A nanobody on the closing loops of an LRRNT domain

The surface at issue is a run of loops near the end of the target chain shown, where greasy leucine, isoleucine and phenylalanine side chains sit among charged glutamates and arginines. Such a patch offers a binder oily ground to pack against, charges to match, and stretches of backbone open to hydrogen bonds. The target is an LRRNT domain-containing protein from Euteleostomi, and the sequence may be one domain of it; LRRNT domains typically cap the start of leucine-rich repeats. The binder is a nanobody, which usually meets its target through three variable loops, CDR1, CDR2 and CDR3. Every structure and every ranking described here was computed, and nothing was measured in a laboratory.

Target sequence: MFVLEGLVLCALLGGAGAQSCPSQCSCSGTAVDCHGQSLRSVPRNIPRNAERLDLNANNLTKITKADFAGLKNLRVLQLMENKISSIERGAFQDLRELERL

Starting binder: DVQLQASGGGSVQAGGSLRLSCVASQNVSRFRALGWYRQVPGSQRERVALIILGLTYYAGSVEGRFTISRDNAKNSIYLQMNNLKPEDSAVYYCRAISYYSYWGQGTQVTVSS

This is the structural model for those sequences.
Amino acid sequence: MFVLEGLVLCALLGGAGAQSCPSQCSCSGTAVDCHGQSLRSVPRNIPRNAERLDLNANNLTKITKADFAGLKNLRVLQLMENKISSIERGAFQDLRELERL
Amino acid sequence: DVQLQASGGGSVQAGGSLRLSCVASQNVSRFRALGWYRQVPGSQRERVALIILGLTYYAGSVEGRFTISRDNAKNSIYLQMNNLKPEDSAVYYCRAISYYSYWGQGTQVTVSS
């Protein structure tokens, strides 16, 4: 049972903890929906494969360099109806695929 | 509807300069991002310079040599290209992003050694 036990363990570990959705958000495929959650900051654990991120209608005041770091596949970013007054340099550096803002 | 008209391309020797212009049919101040992209045949379109929500970004290969700017009174976006190199040869496209994304038709830049 050596190979089967190894395969089962890898499958359980890979499936259980490889990708998680921020608790304040709903994730479906590559879409991450965080709208209307009274968020004061961008969630840290947004999936790296996200193509769409909806942060509309929250209480964001500052966008930091870390907030969108590594989201290289992001094509749609929605930030309307927030209170953003400050954006750090480099905040959008990784968003090379961005098509809508 | 928004139309973008790019111009200013041409042929220049290495070390030379060119200034690209892109005129919009509507106020450029209404766009959240404005940029210049380039494409060599057979390659993916590459972001060269971007103004987004008041911040500017450049591809590493052009930083210090290229400058993106805009003139709201003339509804125009510019790319000043200095110290040009043969690898800068490409078709350059301007882009405006808001709820929709709009592209200009492109202007050819050719840099000879």

Both chains are numbered sequentially from their first residue, so the binder's numbers are not those of an antibody scheme. The target loops in question include L79, I87 to R89, F92, Q93, and L95 to L101. The starting binder had no confident predicted placement on the target, so its contacts could not be read. It served as the first running best.

The first variant carried two edits, L to N at position 55 in CDR2 and I to V at position 97 in CDR3. It came out behind in the prediction, and the starting binder stayed the running best. One edit swapped a greasy side chain for a short polar one, and the other trimmed a greasy side chain slightly. Neither design had a confident placement, so no contacts explain the result.

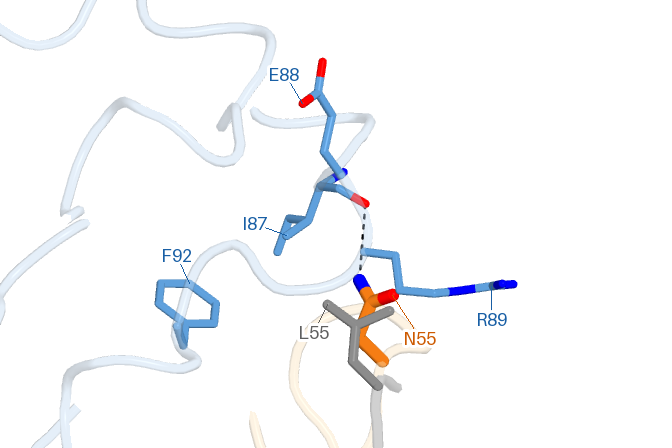
L55N in close-up, with the old side chain gray, the new one orange and target residues I87, E88, R89 and F92 blue. Here and below, any dashes link polar atoms that lie close in one sampled model; the text goes by what most predictions agree on, which may be fewer bonds.

Next came I to L at position 52 and L to P at position 53, neighbors in CDR2. This variant also ranked behind the running best, which was kept. Proline stiffens a backbone and may have suited the loop poorly, but without a reliable placement before or after, that remains a guess.

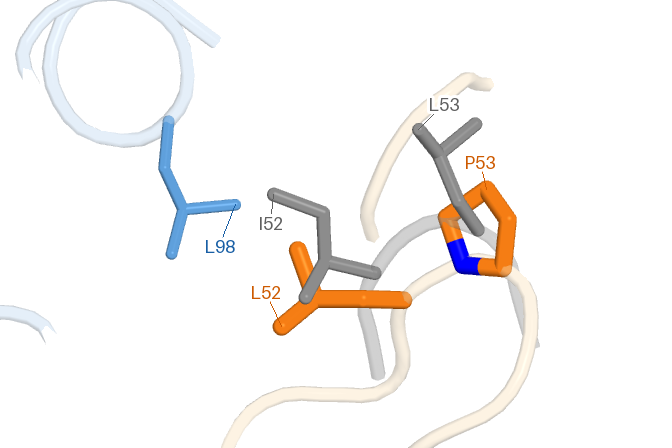
I52L and L53P, with the old binder laid onto the new pose and target residue L98 drawn.

Another pair in CDR2 followed: L to M at position 55 and Y to F at position 57. The prediction put it behind, and nothing was carried forward. Methionine kept position 55 greasy, while phenylalanine kept the ring at 57 and removed its hydroxyl. Again there were no trustworthy contacts to say which change mattered.

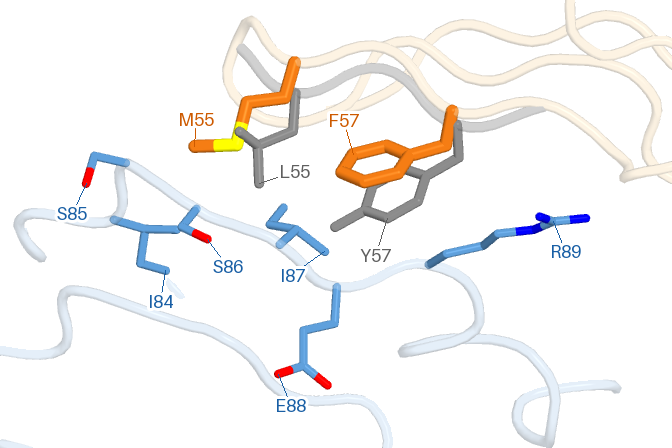
L55M and Y57F, with the old binder laid onto the new pose and target residues I84 to R89 drawn.

The next variant introduced two acids, with Y to D at position 57 in CDR2 and I to E at position 97 in CDR3. It too fell behind in the prediction, leaving the starting binder in place. Each edit exchanged a large, largely greasy side chain for a negative charge. That can be costly where a loop needs to pack, though no confident interface was available to test the idea.

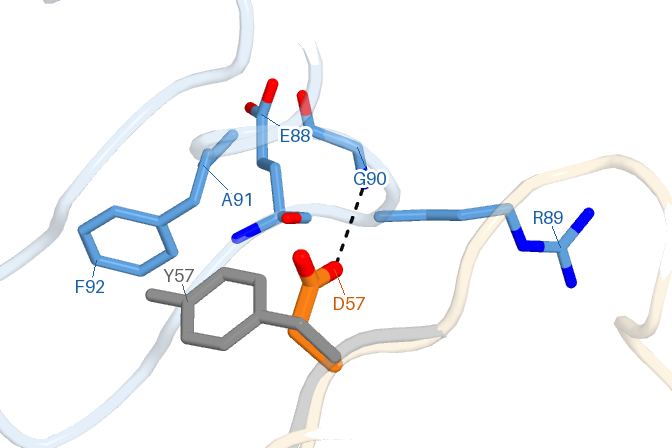
Y57D, with the old binder laid onto the new pose and target residues E88 to F92 drawn.

Position 55 was then changed from L to Q, together with Y to S at position 99 in CDR3. This variant came out ahead in the prediction and became the running best. Its interface could now be read: the Q55 side chain hydrogen-bonded to the target backbone at E88 and G90, while S99 made only slight contact with R100 and L101. A long polar side chain probably suits exposed backbone better than leucine does, but the two edits arrived together and cannot be credited separately.

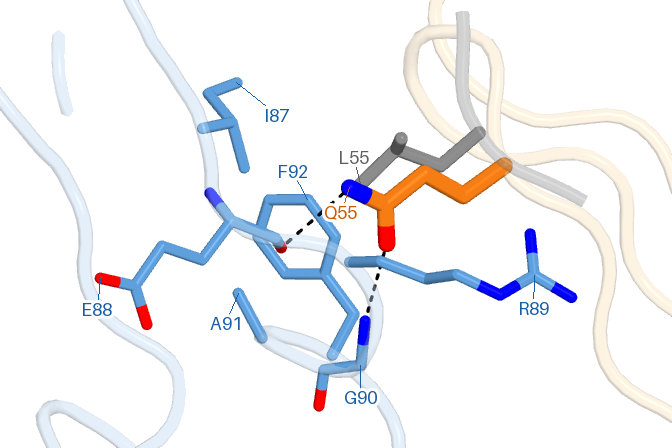
L55Q in close-up, with target residues I87 to F92 drawn.

In that design, R32 in CDR1 hydrogen-bonded to the backbone of the target's L101 and packed against the same residue. The next edits were R to N at position 32 and Y to F at position 58 in CDR2. The variant drew level with the running best, which was retained. N32 kept both kinds of contact with L101, and position 58 had no steady target contact either way. Asparagine, though shorter and uncharged, is still polar enough to hydrogen-bond, which may be why little changed.

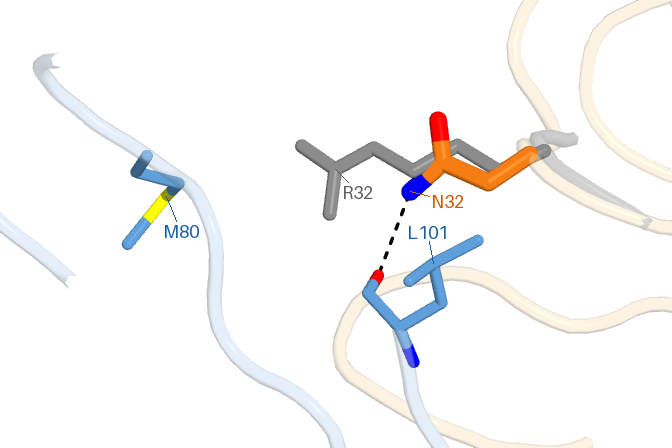
R32N in close-up, with target residues M80 and L101 drawn.

R to N at position 32 appeared again, now beside S to D at position 99. In the prediction this pair was also level, and the running best did not change. N32 once more held L101 by a hydrogen bond and by packing. D99 grazed R100 and L101 much as S99 had, so the new negative charge brought no firm contact with R100. Elsewhere, the binder's I97 stopped packing against E99, with no visible effect on the ranking.

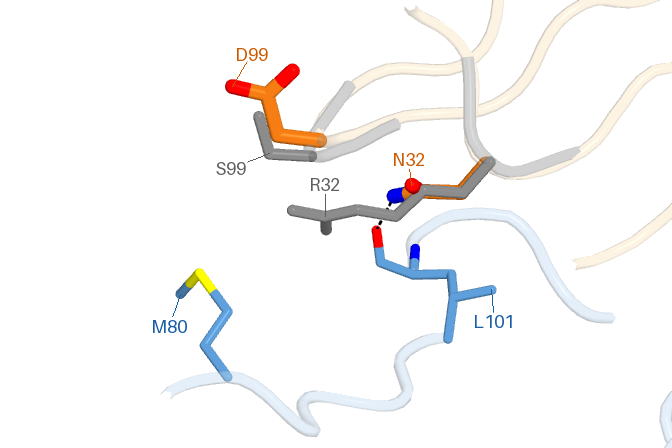
R32N, from the variant that also carried S99D, with target residues M80 and L101 drawn.

A different pair touched the same side of the interface: R to V at position 32 and I to N at position 97. This variant came out far behind, and the running best stood. Before the edits, R32 hydrogen-bonded to and packed on L101, while I97 packed on E99 and R100. Afterward there was no confident placement. Valine's side chain cannot form the hydrogen bond that arginine and asparagine both made, a likely part of the loss, though the edit at 97 may share the blame.

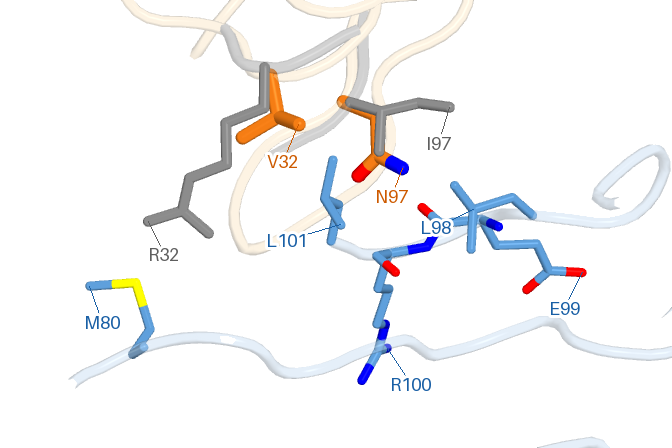
R32V and I97N, with the variant laid onto the earlier design's pose and target residues M80 and L98 to L101 drawn.

Two contact positions changed next, Q to T at 55 and S to Y at 98, the latter in CDR3. The prediction placed the variant far behind, so it was dropped. Q55 had reached the backbone of E88 and G90, and S98 had shared a backbone-to-backbone hydrogen bond with L101. Neither contact could be seen with confidence afterward. Threonine is polar but shorter than glutamine, and tyrosine is far bulkier than serine; either change could have disturbed the fit.

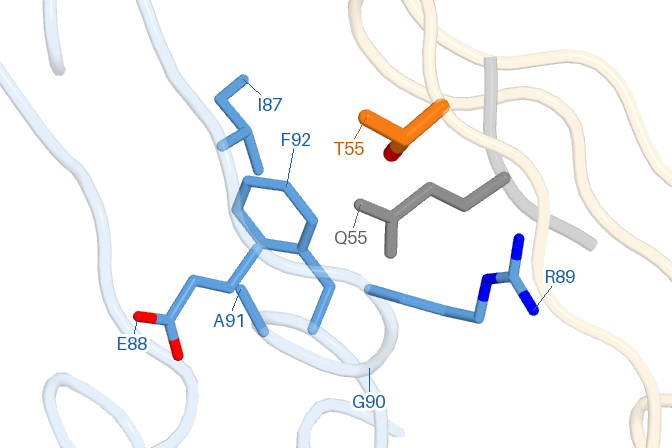
Q55T in close-up, with target residues I87 to F92 drawn.

The following edits were Y to R at position 57 and S to I at position 99. This variant, too, ranked far behind the running best. Y57 had been a busy residue, hydrogen-bonding to the backbone of G90, A91 and F92 and packing on G90, F92 and Q93, whereas S99 had touched the target only lightly. Putting a charged arginine where a ring had packed against F92 probably hurt, but the confident placement vanished with both edits present.

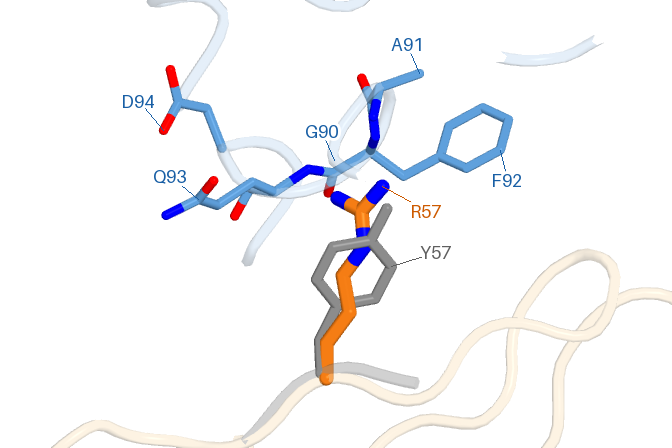
Y57R, with the variant laid onto the earlier design's pose and target residues G90 to D94 drawn.

CDR3 alone was altered in the next variant, by R to F at position 95 and S to A at position 99. It came out far behind, and the running best was kept. R95 had hydrogen-bonded to the backbone of L98 and packed on E99, an acid that suits its positive charge. Phenylalanine offers neither that charge nor a side-chain hydrogen bond, which may account for much of the loss. S99 had been only a marginal contact.

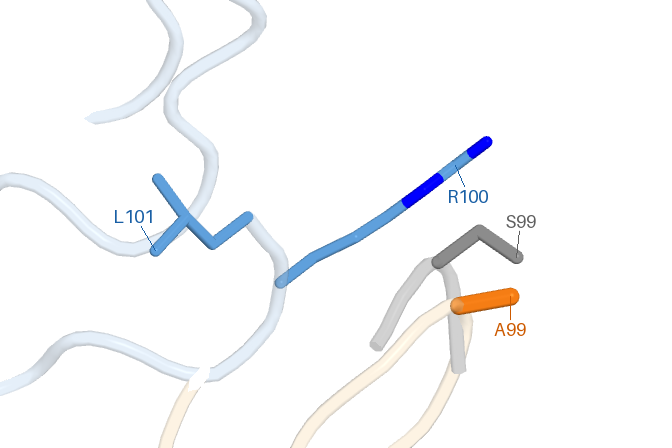
S99A in close-up, with target residues R100 and L101 drawn.

Position 55 then went from Q back to L, alongside I to L at position 97. The result was far behind in the prediction, and Q55 stayed. Leucine cannot make the hydrogen bonds that Q55 had made to the backbone of E88 and G90, a plausible reason for the drop. I97 had packed on E99 and R100, however, so its change to a differently shaped greasy residue may also have counted.

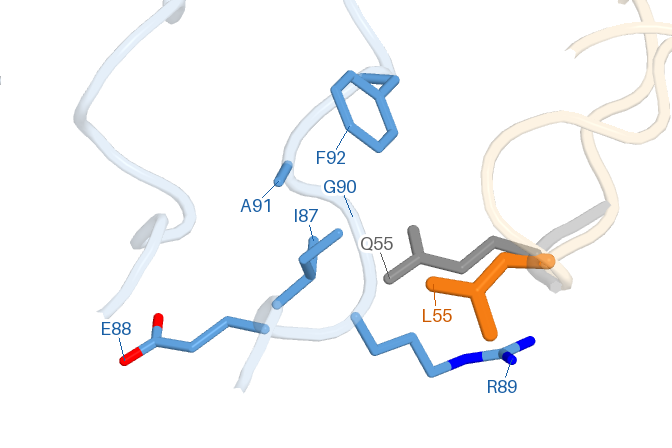
Q55L, with the variant laid onto the earlier design's pose and target residues I87 to F92 drawn.

CDR2 was edited again, with I to V at position 52 and Y to L at position 57. This variant was level with the running best and did not replace it. V52 still packed on F92 but no longer on L101. L57 lost the tyrosine's hydrogen bonds yet kept its packing on F92 and Q93. Elsewhere, R47, in the binder's framework, gained a hydrogen bond to the backbone of Q93, while the hydrogen bonds from Q55 and the packing of R95 on E99 disappeared. Gains and losses may have roughly offset one another.

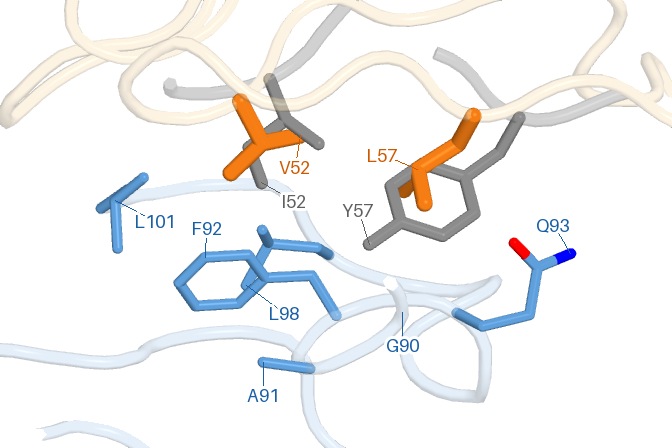
I52V and Y57L in close-up, with target residues G90 to Q93, L98 and L101 drawn.

Two neighboring tyrosines were replaced next: Y to V at position 57 and Y to F at position 58. The variant came out far ahead in the prediction and became the running best. V57 gave up the tyrosine's hydrogen bonds but still packed on F92 and Q93, and the backbone of residue 58 now hydrogen-bonded to Q93. R47 also bonded to the backbone of Q93. Q55 exchanged its hydrogen bonds for packing on I87 and F92, and I52 let go of L101. A compact greasy residue seems to suit the ground beside F92, but this mixed exchange does not explain so large a gain, nor does it separate the two edits.

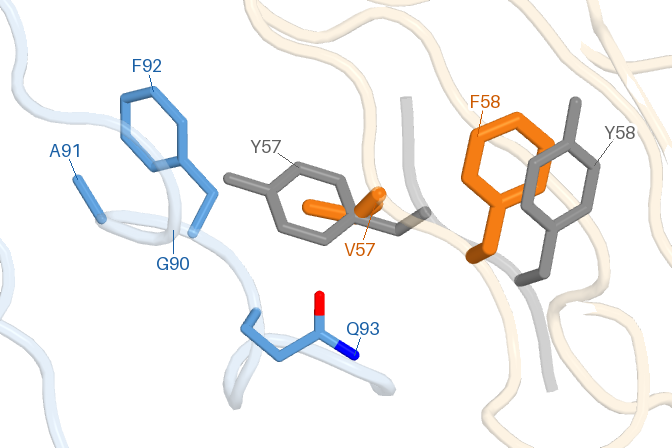
Y57V and Y58F in close-up, with target residues G90 to Q93 drawn.

With those edits in place, I was changed to Y at position 52 and L to F at position 53. The variant ranked far behind, and the running best held. I52 had packed on F92, and L53 on I87, F92 and L101. Both replacements are larger and aromatic, so crowding in this greasy area is a reasonable suspicion, although no confident placement remained to show it.

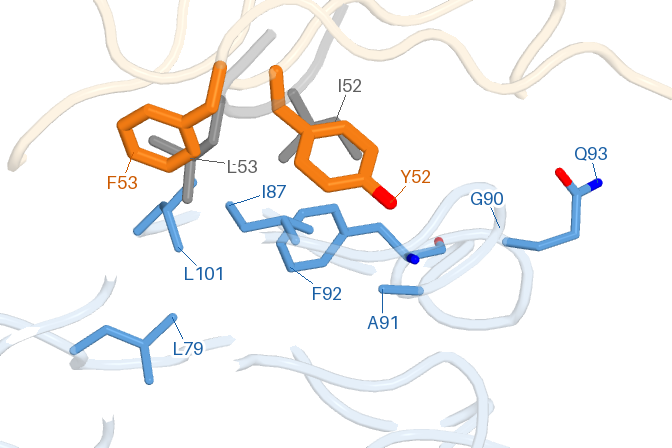
I52Y and L53F, with the variant laid onto the earlier design's pose and target residues L79, I87, G90 to Q93 and L101 drawn.

Position 52 was tested again, this time as I to F, with Y to F at position 100 in CDR3. This also came out far behind in the prediction and was set aside. I52 had packed on F92, while Y100 had only brushed E99. The larger ring at 52 may have fitted badly, but the edit at 100 cannot be ruled out as a contributor.

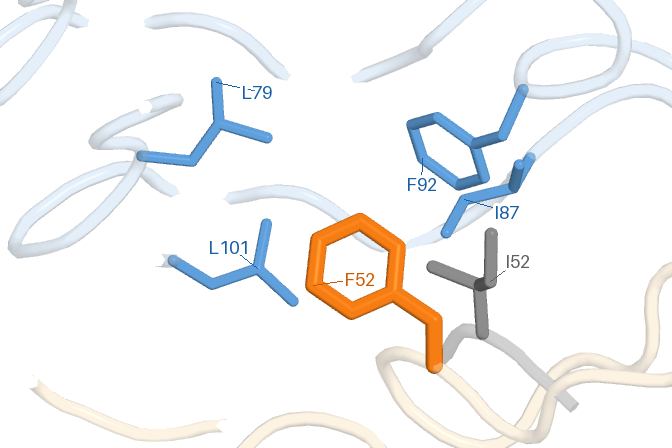
I52F in close-up, with target residues L79, I87, F92 and L101 drawn.

The next variant combined I to L at position 52 with L to E at position 53. It fell far behind, leaving the running best unchanged. L53 had packed on three greasy target residues, I87, F92 and L101. A negative charge is poorly suited to such surroundings, which is the likelier source of trouble, though leucine at 52 came with it.

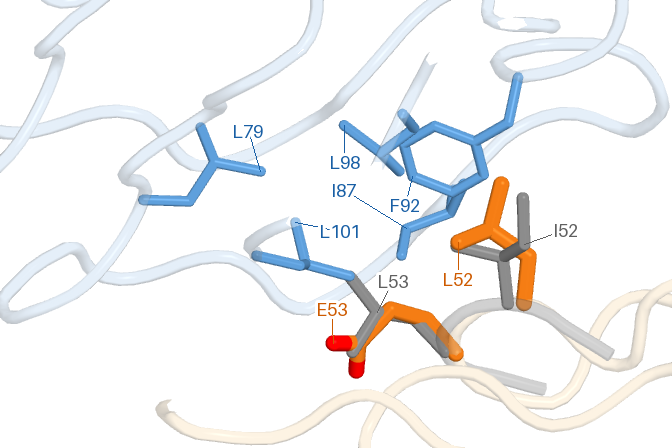
I52L and L53E, with the variant laid onto the earlier design's pose and target residues L79, I87, F92, L98 and L101 drawn.

R to V at position 32 was then tried with F to L at position 58. The prediction again put the variant far behind, and neither edit was carried forward. In this running best, R32 packed on L101 without a steady hydrogen bond, and the backbone of F58 bonded to Q93. Valine is shorter than arginine and may reach L101 less well, but the paired edit leaves the cause open.

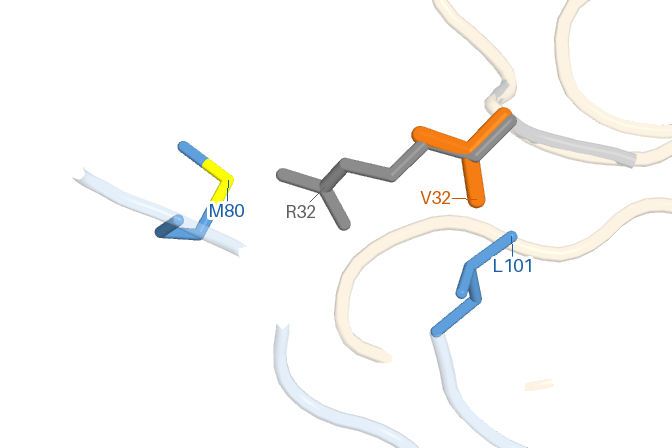
R32V, with the variant laid onto the earlier design's pose and target residues M80 and L101 drawn.

Two acids came next, A to E at position 59 in CDR2 and Y to E at position 100 in CDR3. This variant came out ahead in the prediction and became the running best. A59 had made no steady contact, whereas E59 lightly touched R96, whose opposite charge may help. E100 still only grazed E99, and since both are acids, that contact does not explain a gain. The contributions of the two edits remain unseparated.

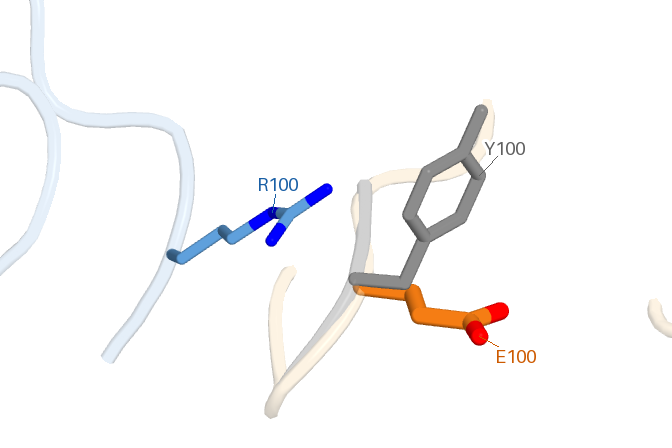
Y100E in close-up, with target residue R100 drawn.

That last variant was the best design overall, and in the prediction it stood far ahead of the starting binder. It carried six changes: L55Q, Y57V, Y58F, A59E, Y99S and Y100E. Its predicted interface was confident, with R32 again both hydrogen-bonding to and packing on L101, and Q55 now hydrogen-bonding to the backbone of I87.

Final binder: DVQLQASGGGSVQAGGSLRLSCVASQNVSRFRALGWYRQVPGSQRERVALIILGQTVFEGSVEGRFTISRDNAKNSIYLQMNNLKPEDSAVYYCRAISSESYWGQGTQVTVSS

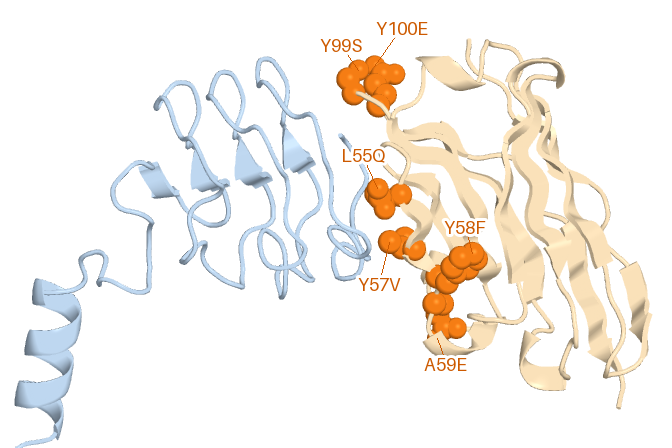
The whole final complex, with the target pale blue, the binder pale orange and the side chains that differ from the start shown as orange spheres.

Taken together, the predictions favor a binder that sets a greasy CDR2 against I87, F92 and L101 and surrounds it with polar side chains that reach the target's backbone. At position 52, isoleucine was kept; valine was tolerated in one pairing, while leucine, phenylalanine and tyrosine all came out behind. Leucine at 53 is favored over proline, phenylalanine or glutamate, though each was tried only alongside a change at 52. At 57, a compact greasy residue looks best: valine was in the winning pair and leucine held level, while arginine and aspartate were in variants that fell behind.

At 55, glutamine is favored over leucine, methionine, asparagine and threonine, which suggests that both length and polarity matter. Position 32 wants a side chain able to hydrogen-bond near L101; arginine and asparagine served, and valine accompanied a large loss each time. In CDR3, the predictions support keeping R95 beside E99, I97 against E99 and R100, and the small S98 beside L101. Position 99 accepted serine or aspartate with little contact. Phenylalanine at 58 and the glutamates at 59 and 100 belong to the best design, but their separate worth is unknown. R47 was never varied; it bonds to the backbone of F92 and Q93, yet it also lies close to R96, which carries the same charge.

What to avoid, then, is charge or extra bulk in the greasy part of CDR2, and the loss of hydrogen-bonding side chains at 32, 55 and 95. Since every edit was made in a pair, these remain leanings of the predictions, best checked one change at a time.